The binder covered two hydrophobic patches on cell division control protein 31 from Saccharomyces cerevisiae, one in each half of the target's chain. Both were formed mostly by helices and bordered by charged residues, many of them acidic.

Target sequence: MSKNRSSLQSGPLNSELLEEQKQEIYEAFSLFDMNNDGFLDYHELKVAMKALGFELPKREILDLIDEYDSEGRHLMKYDDFYIVMGEKILKRDPLDEIKRAFQLFDDDHTGKISIKNLRRVAKELGETLTDEELRAMIEEFDLDGDGEINENEFIAICTDS

Starting minibinder, 84 residues: PHKPGPNATDAERRARHRHNATLWQRIMHKALLQEILDELMAMDDQWIREADGGANAEYFKDLRGKARQFREREKAKVDAKFAV

Structure prediction before any mutation:
Amino acid sequence: MSKNRSSLQSGPLNSELLEEQKQEIYEAFSLFDMNNDGFLDYHELKVAMKALGFELPKREILDLIDEYDSEGRHLMKYDDFYIVMGEKILKRDPLDEIKRAFQLFDDDHTGKISIKNLRRVAKELGETLTDEELRAMIEEFDLDGDGEINENEFIAICTDS
Amino acid sequence: PHKPGPNATDAERRARHRHNATLWQRIMHKALLQEILDELMAMDDQWIREADGGANAEYFKDLRGKARQFREREKAKVDAKFAV
């Protein structure tokens, strides 16, 4: 990998991205490259970027294609997609995702995750957890003993190794 | 999944802690993924209309089919990564 001359621009990304992240980029591109020719058109690129969690307006997506379009085909090749998406992935702040997830639980906007919130989310996702299991989840991390999880407790859970 | 008693070993306490942390992380990652998938599946009809008044309807049908494949594959990965 590090010796591939055609990927010299991607060399720093190769050392900084996790193998899982590299696989995610490859799989998104490969799935949406519907004619399997190693290039994405505008619509395929938009969907592939969305699948990786990135929403860009049409003009910005077209600008990305034009920036890398050395052949005038109005397509994006895999190597350029990897560079663009790899940089976006590395720029993400993991705390933003955790905070967004907290908001998904706290749909009644109390500033805390209640057993009701946890039960609703688990049900929506098809998780088959008993009320005893849901209560144990809260009790394990409920430091102030109020029966609910605040944002700081939730961040600690999501960064627990 | 029984709550450890007051005489539980440190290993039992750490196992319960990891188990519950894994459940939270699994549900969190699934919730974030589901938000992406809902947005991906909600491609609007205007996108299809922009693609030549329906002449490319099969193209966009196939593209949506790929989005469904992505959904199933990603759900399976979260289940495997955060198995309890």

The binder's first helix set W24 among the target's F105, M137, F141 and their neighbors, then ran on toward target V47 and A51. Its second helix lay across target L31, F32 and M34. All structures and outcomes here came from computation, not from experiment. Each mutant was made from the best design so far, called the baseline, and compared with it. Replacements always refer to binder residues.

## Mutant 1: I27L, D62E

With I27L and D62E in place, the binder was predicted to slightly outbind the starting design. In the first helix, L27 kept the isoleucine's contact with target F105 but traded M137 for E127. In the second, E62 rested against target M34, which the shorter aspartate had only grazed. Either small adjustment of fit could have helped, and both entered the baseline.

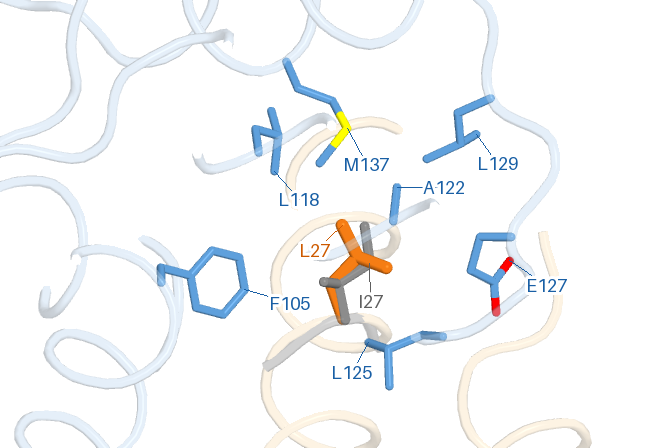
I27L beside target F105, E127 and M137, with the old side chain gray, the new one orange and target residues blue. In every panel, a dashed line is a polar contact in that particular model; a bond that most other predictions lack is treated as absent in the text.

## Mutant 2: R16W, A21Q, D79R

R16W, A21Q and D79R brought essentially no change in predicted binding. W16 lay against target A136, and Q21 reached a backbone hydrogen bond with target I157. R79 removed a negative charge near target E127 but found no steady partner. These plausible gains added up to no advantage, and the baseline stayed.

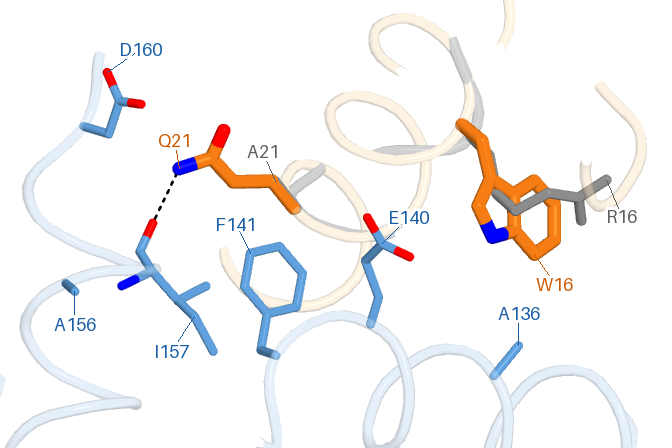
A21Q and R16W near target A136, E140, F141 and I157.

## Mutant 3: K30L

The K30L mutant and the baseline were predicted to bind about equally. Leucine gave up the salt bridge with target E127 but still leaned on target L125 and E127. This suggested that the lysine's hydrocarbon stem mattered more than its charge. K30 was retained.

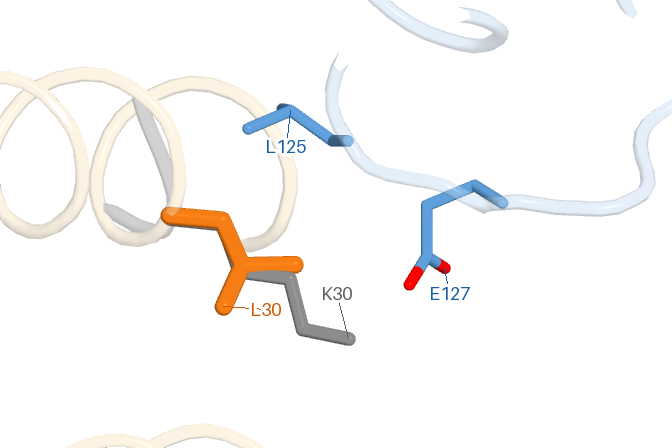
K30L beside target L125 and E127.

## Mutant 4: P1L, R73Y, K77Y

Together, P1L, R73Y and K77Y were detrimental to predicted binding. Position 1, in a loop, stayed clear of the target. In the second helix, Y73 hydrogen-bonded to target E27 and Y77 to target E20, but the salt bridge from K77 to target E27 disappeared. Removing two positive charges beside this acidic stretch may have cost more than the tyrosines returned. The set was dropped.

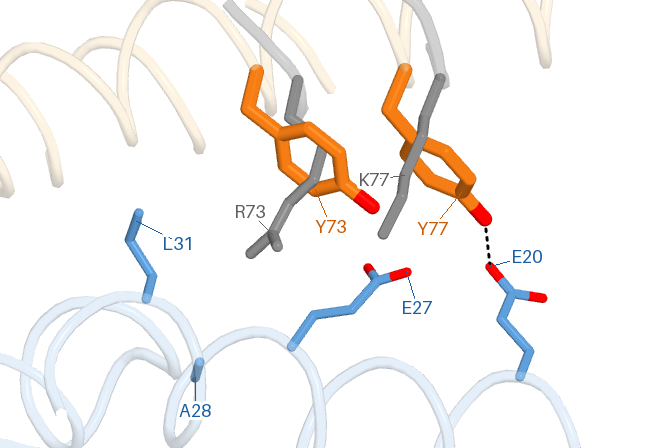
R73Y and K77Y near target E20, E27, A28 and L31.

## Mutant 5: A31F, Q69Y, F70Y

Carrying A31F, Q69Y and F70Y, the binder was predicted to underperform the baseline. F31 pressed against target L104, F105, V121, E124 and L125, where alanine had made only light contact. Y69 stayed on target L31, while Y70 exchanged target F32 for A28. Crowding at position 31 or a hydroxyl in the oily surroundings of position 70 could explain the loss. None was kept.

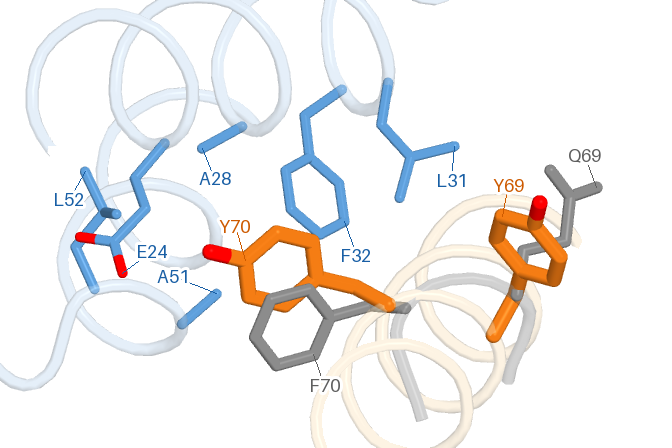
F70Y and Q69Y near target A28, L31, F32 and A51.

## Mutant 6: L40V

The computed change in binding for L40V was negligible. Leucine in the first helix had touched target V47, K50 and A51, whereas the shorter valine reached only K50. The lost packing was apparently dispensable or offset nearby, where binder I36 met target A51. The baseline kept L40.

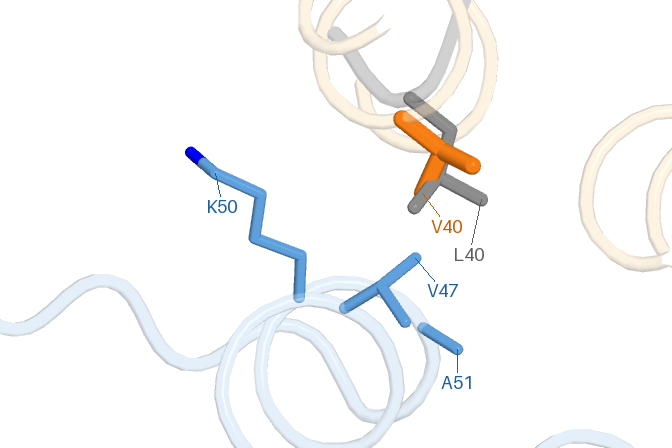
L40V beside target V47, K50 and A51.

## Mutant 7: F82Y

Set against the baseline, F82Y was expected to bind about the same. Neither ring made steady contact with the target from this loop near the binder's end, so the added hydroxyl presumably had little to act on. It was not adopted.

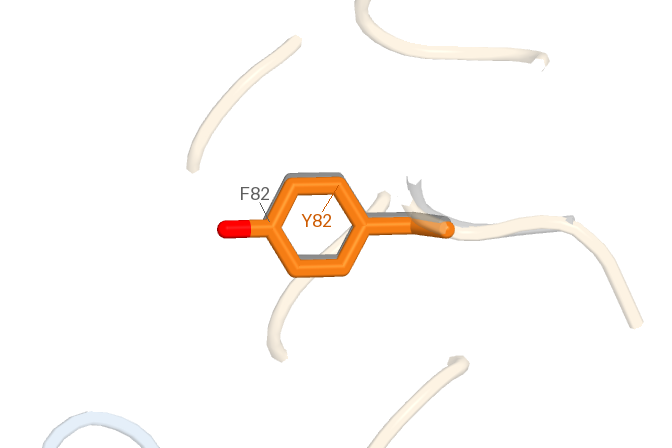
F82Y, with no target residue close enough to be drawn.

## Mutant 8: A21Q

For predicted binding, A21Q alone was neutral. Glutamine preserved the contact with target F141, reached target D160 and hydrogen-bonded to the backbone of target I157. Elsewhere, binder E39 lost its salt bridge with target K50. A new hydrogen bond often yields little, because both partners must first give up water. The baseline was unchanged.

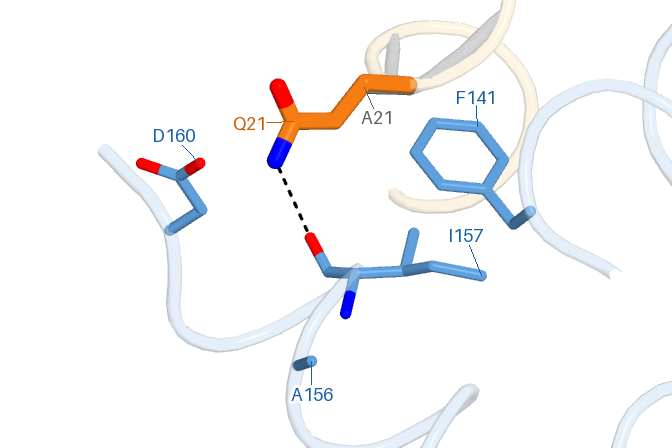
A21Q beside target F141, A156, I157 and D160.

## Mutant 9: H17R, A31F

With H17R and A31F, modelled binding fell below the baseline, and the pair was discarded. R17 kept the histidine's packing against target E140 and F141 and added a salt bridge to E140. F31 again pushed against target L104, F105 and their neighbors. Its presence in another losing mutant hinted that this site preferred a small residue, although A31F had not been tested alone.

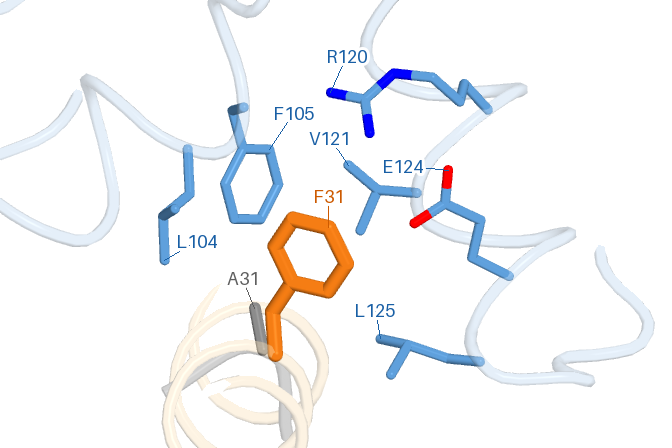
A31F among target L104, F105, V121, E124 and L125.

## Mutant 10: R26H, L32N, Y59N

R26H, L32N and Y59N produced a decrease in predicted binding. H26 lost the arginine's salt bridge with target E127. N32 hydrogen-bonded to the target backbone at E97 and A101 but gave up packing against E97 and R100. N59 still touched target M34 but no longer reached H43 or D41. Each replacement surrendered contacts, so any could have contributed, and none was kept.

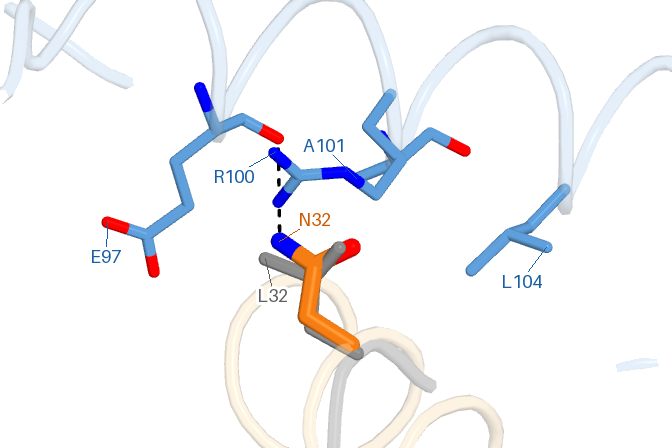
L32N beside target E97, R100, A101 and L104.

## Mutant 11: L23Y

The L23Y mutant came out level with the baseline in computed binding. Tyrosine maintained the contact with target M137 and extended to target L129. This spot on the first helix seemed to have room for a ring without rewarding it, and L23 stayed.

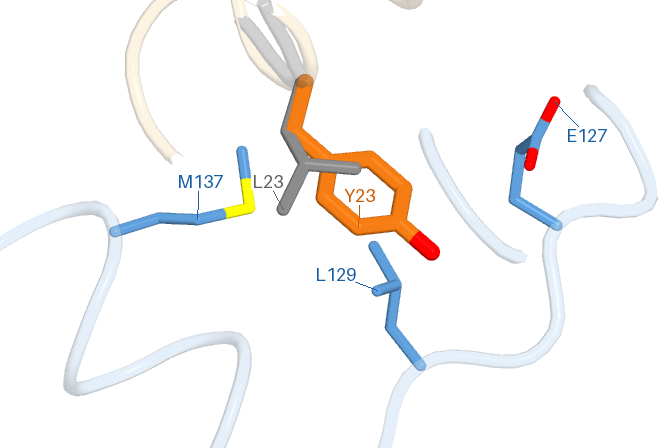
L23Y near target E127, L129 and M137.

## Mutant 12: R73M, K75M, D79R

The combination of R73M, K75M and D79R was neutral for modelled binding. M73 lay against target L31, a natural partner for a nonpolar chain, instead of target E27. Position 75 had no steady contact before or after. R79 again removed the like-charge pairing with target E127, with no evident benefit. The baseline stood.

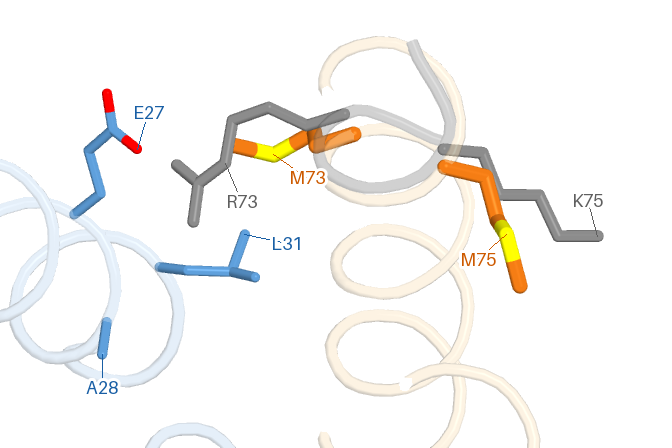
R73M and K75M, with target E27, A28 and L31.

## Mutant 13: H17R, A21Q

With H17R and A21Q in place, the binder was predicted to match the baseline. R17 again formed a salt bridge with target E140, and Q21 a hydrogen bond with the backbone of target I157. The pair was not adopted, but the tolerance of R17 here strengthened the suspicion that A31F had burdened mutant 9.

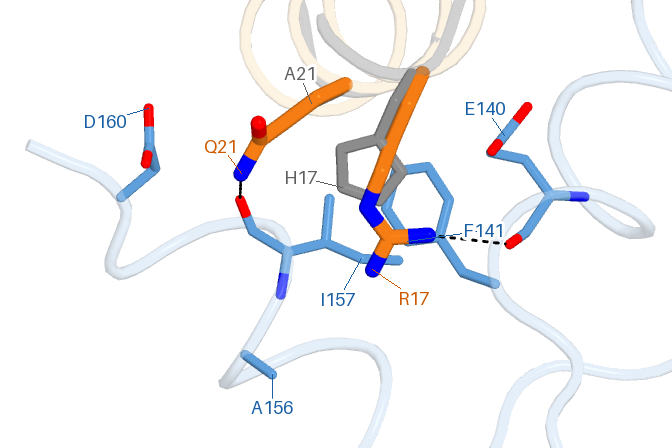
H17R and A21Q near target E140, F141, I157 and D160.

## Mutant 14: K77H

Predicted binding showed no real change for K77H. The shorter, mostly uncharged histidine only brushed target E27, where lysine had formed a salt bridge. That bridge therefore seemed expendable, and its loss alone was unlikely to explain mutant 4. K77 remained.

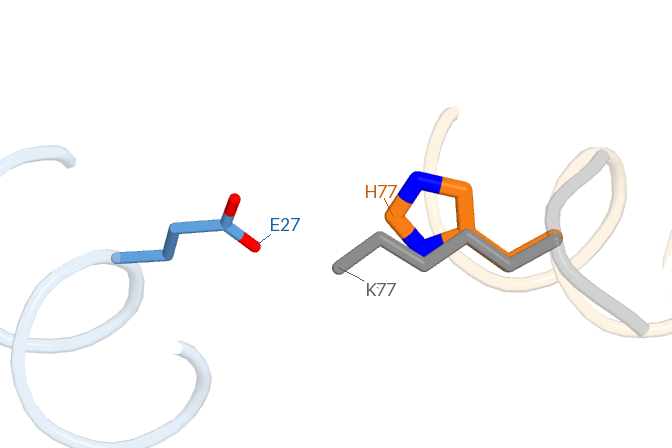
K77H beside target E27.

## Mutant 15: Q25H, L63W

The mutant with Q25H and L63W was predicted to bind more weakly than the baseline. H25 kept a backbone hydrogen bond to target I157 and touched C158, but lost the bond to D160. W63 gained target F32 while leaving H43 and E44, and nearby binder Y59 lost its hydrogen bond to target D41. The bulky indole may have unsettled the second helix, though the two effects could not be separated. Both replacements were dropped.

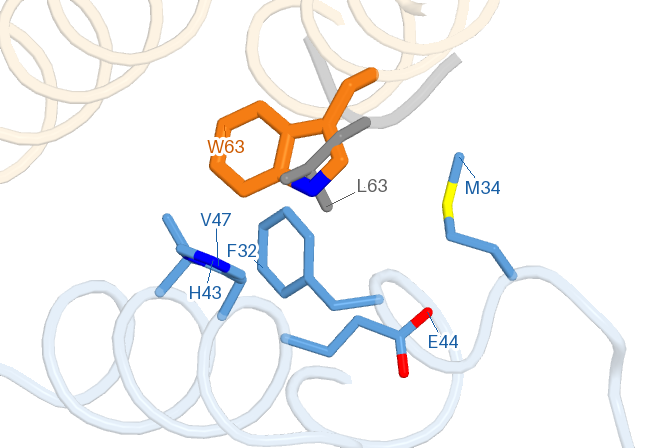
L63W among target F32, M34, H43, E44 and V47.

## Mutant 16: A21Q, R71I, D79R

A21Q, R71I and D79R together were beneficial for predicted binding. I71 settled against target A51, where arginine had made no steady contact. Binder I36 also met target A51, and binder A67 met target F32. Q21 made its usual bond to the backbone of target I157, and R79 removed the negative charge near target E127.

Since A21Q and D79R had appeared only in neutral mutants, closer hydrophobic packing around I71 was a plausible explanation, but no mutant isolated it. All three entered the baseline.

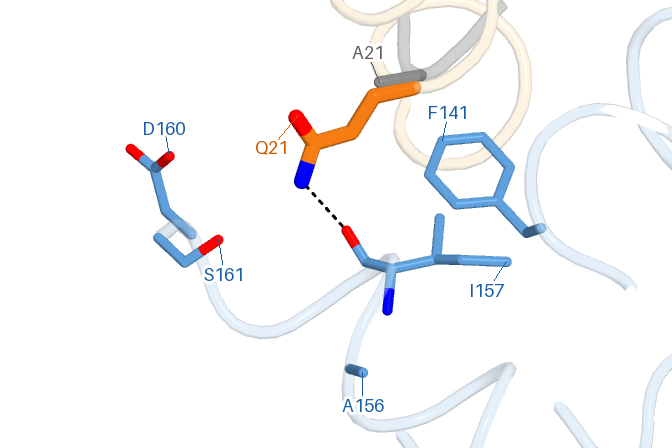
A21Q near target F141, I157, D160 and S161.

## Mutant 17: N20G, E62R, E74Q

Given N20G, E62R and E74Q, the binder was expected to perform much like the new baseline. G20 lost the asparagine's packing against target M137 and E140, while R62 stayed on target M34. Q74 replaced a negative charge near target E24 and E27 with a hydrogen bond to E27. Gains and losses may have cancelled, and the set was not kept.

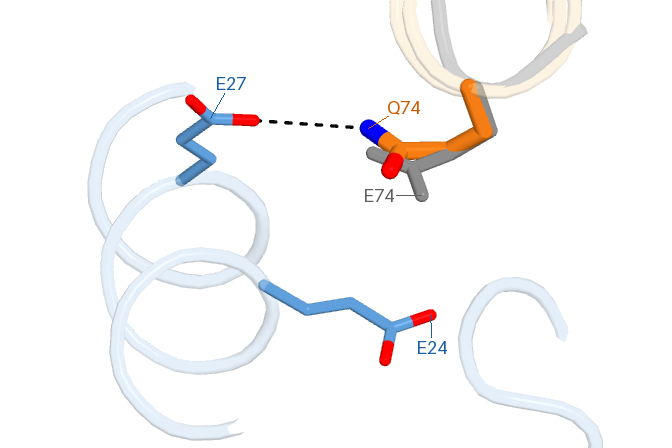
E74Q beside target E24 and E27.

## Mutant 18: K30L

On this baseline, K30L again left computed binding about where it was. Lysine had offered a backbone hydrogen bond to target L125 as well as the salt bridge with target E127. Leucine simply packed against both residues, which apparently sufficed. K30 stayed.

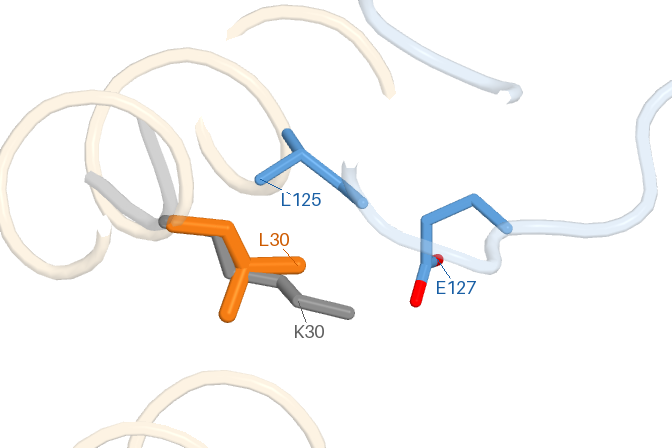
K30L with target L125 and E127.

## Mutant 19: D44L

Compared with the baseline, the D44L mutant was predicted to bind more tightly. Aspartate, late in the first helix, had formed a salt bridge with target K46. Leucine instead rested on target V47, and neighboring binder W47 gained contacts with target H43 and K46. Enlarging this hydrophobic cluster was probably worth more than the charge pair. D44L was carried forward.

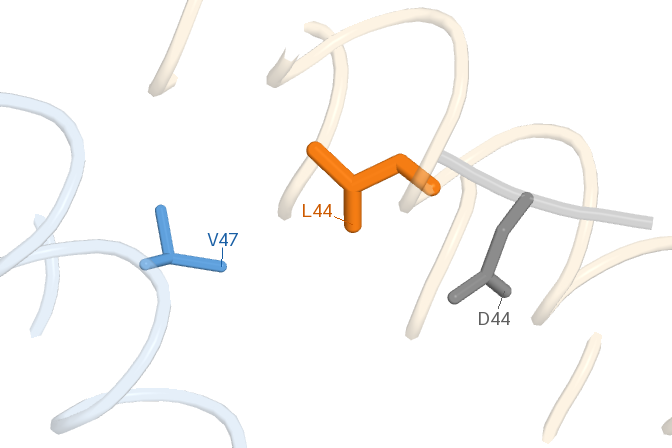
D44L beside target V47, with the old binder laid onto the new pose.

## The resulting design

Mutant 19 was the best design overall. It combined A21Q, I27L, D44L, D62E, R71I and D79R, had a confidently modelled interface, and was predicted to bind far better than the start.

Final sequence: PHKPGPNATDAERRARHRHNQTLWQRLMHKALLQEILDELMAMLDQWIREADGGANAEYFKELRGKARQFIEREKAKVRAKFAV

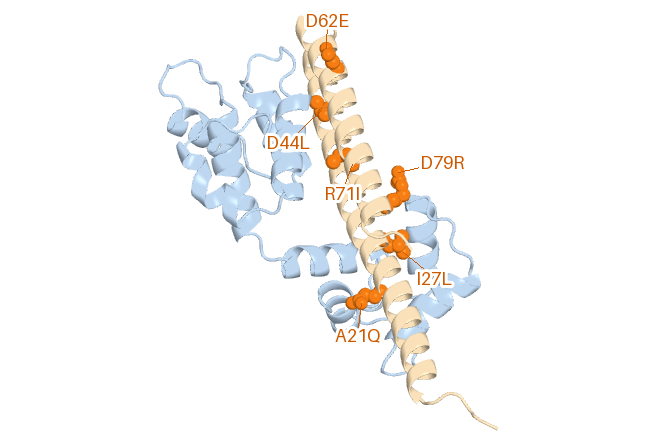
The final complex, with the target pale blue, the binder pale orange and side chains that differ from the start as orange spheres.

## What this target wants from a binder

The predictions favored nonpolar side chains of fitting size on both patches. In the target's C-terminal half, binder W24 sat in a hydrophobic pocket, flanked by L23, L27, M28 and L32. W24 and M28 were never varied, so their importance was inferred from contacts alone. In the N-terminal half, binder L44, W47, Y59, L63, F70 and I71 covered the surface around target F32, M34, V47 and A51. Both plain gains included a switch from a charged to an aliphatic residue there, with the clearest evidence for leucine at position 44.

The polar rim was more forgiving. Salt bridges from binder positions 30 and 77 could each be lost, and a hydrogen bond added at 21, with little predicted effect.

The predictions disfavored combinations that put large rings at binder position 31 or 63, placed tyrosines at both 73 and 77, or replaced R26, L32 and Y59 with polar residues that gave up contacts. Those cautions apply to the groups tested, since none of these replacements was tried alone.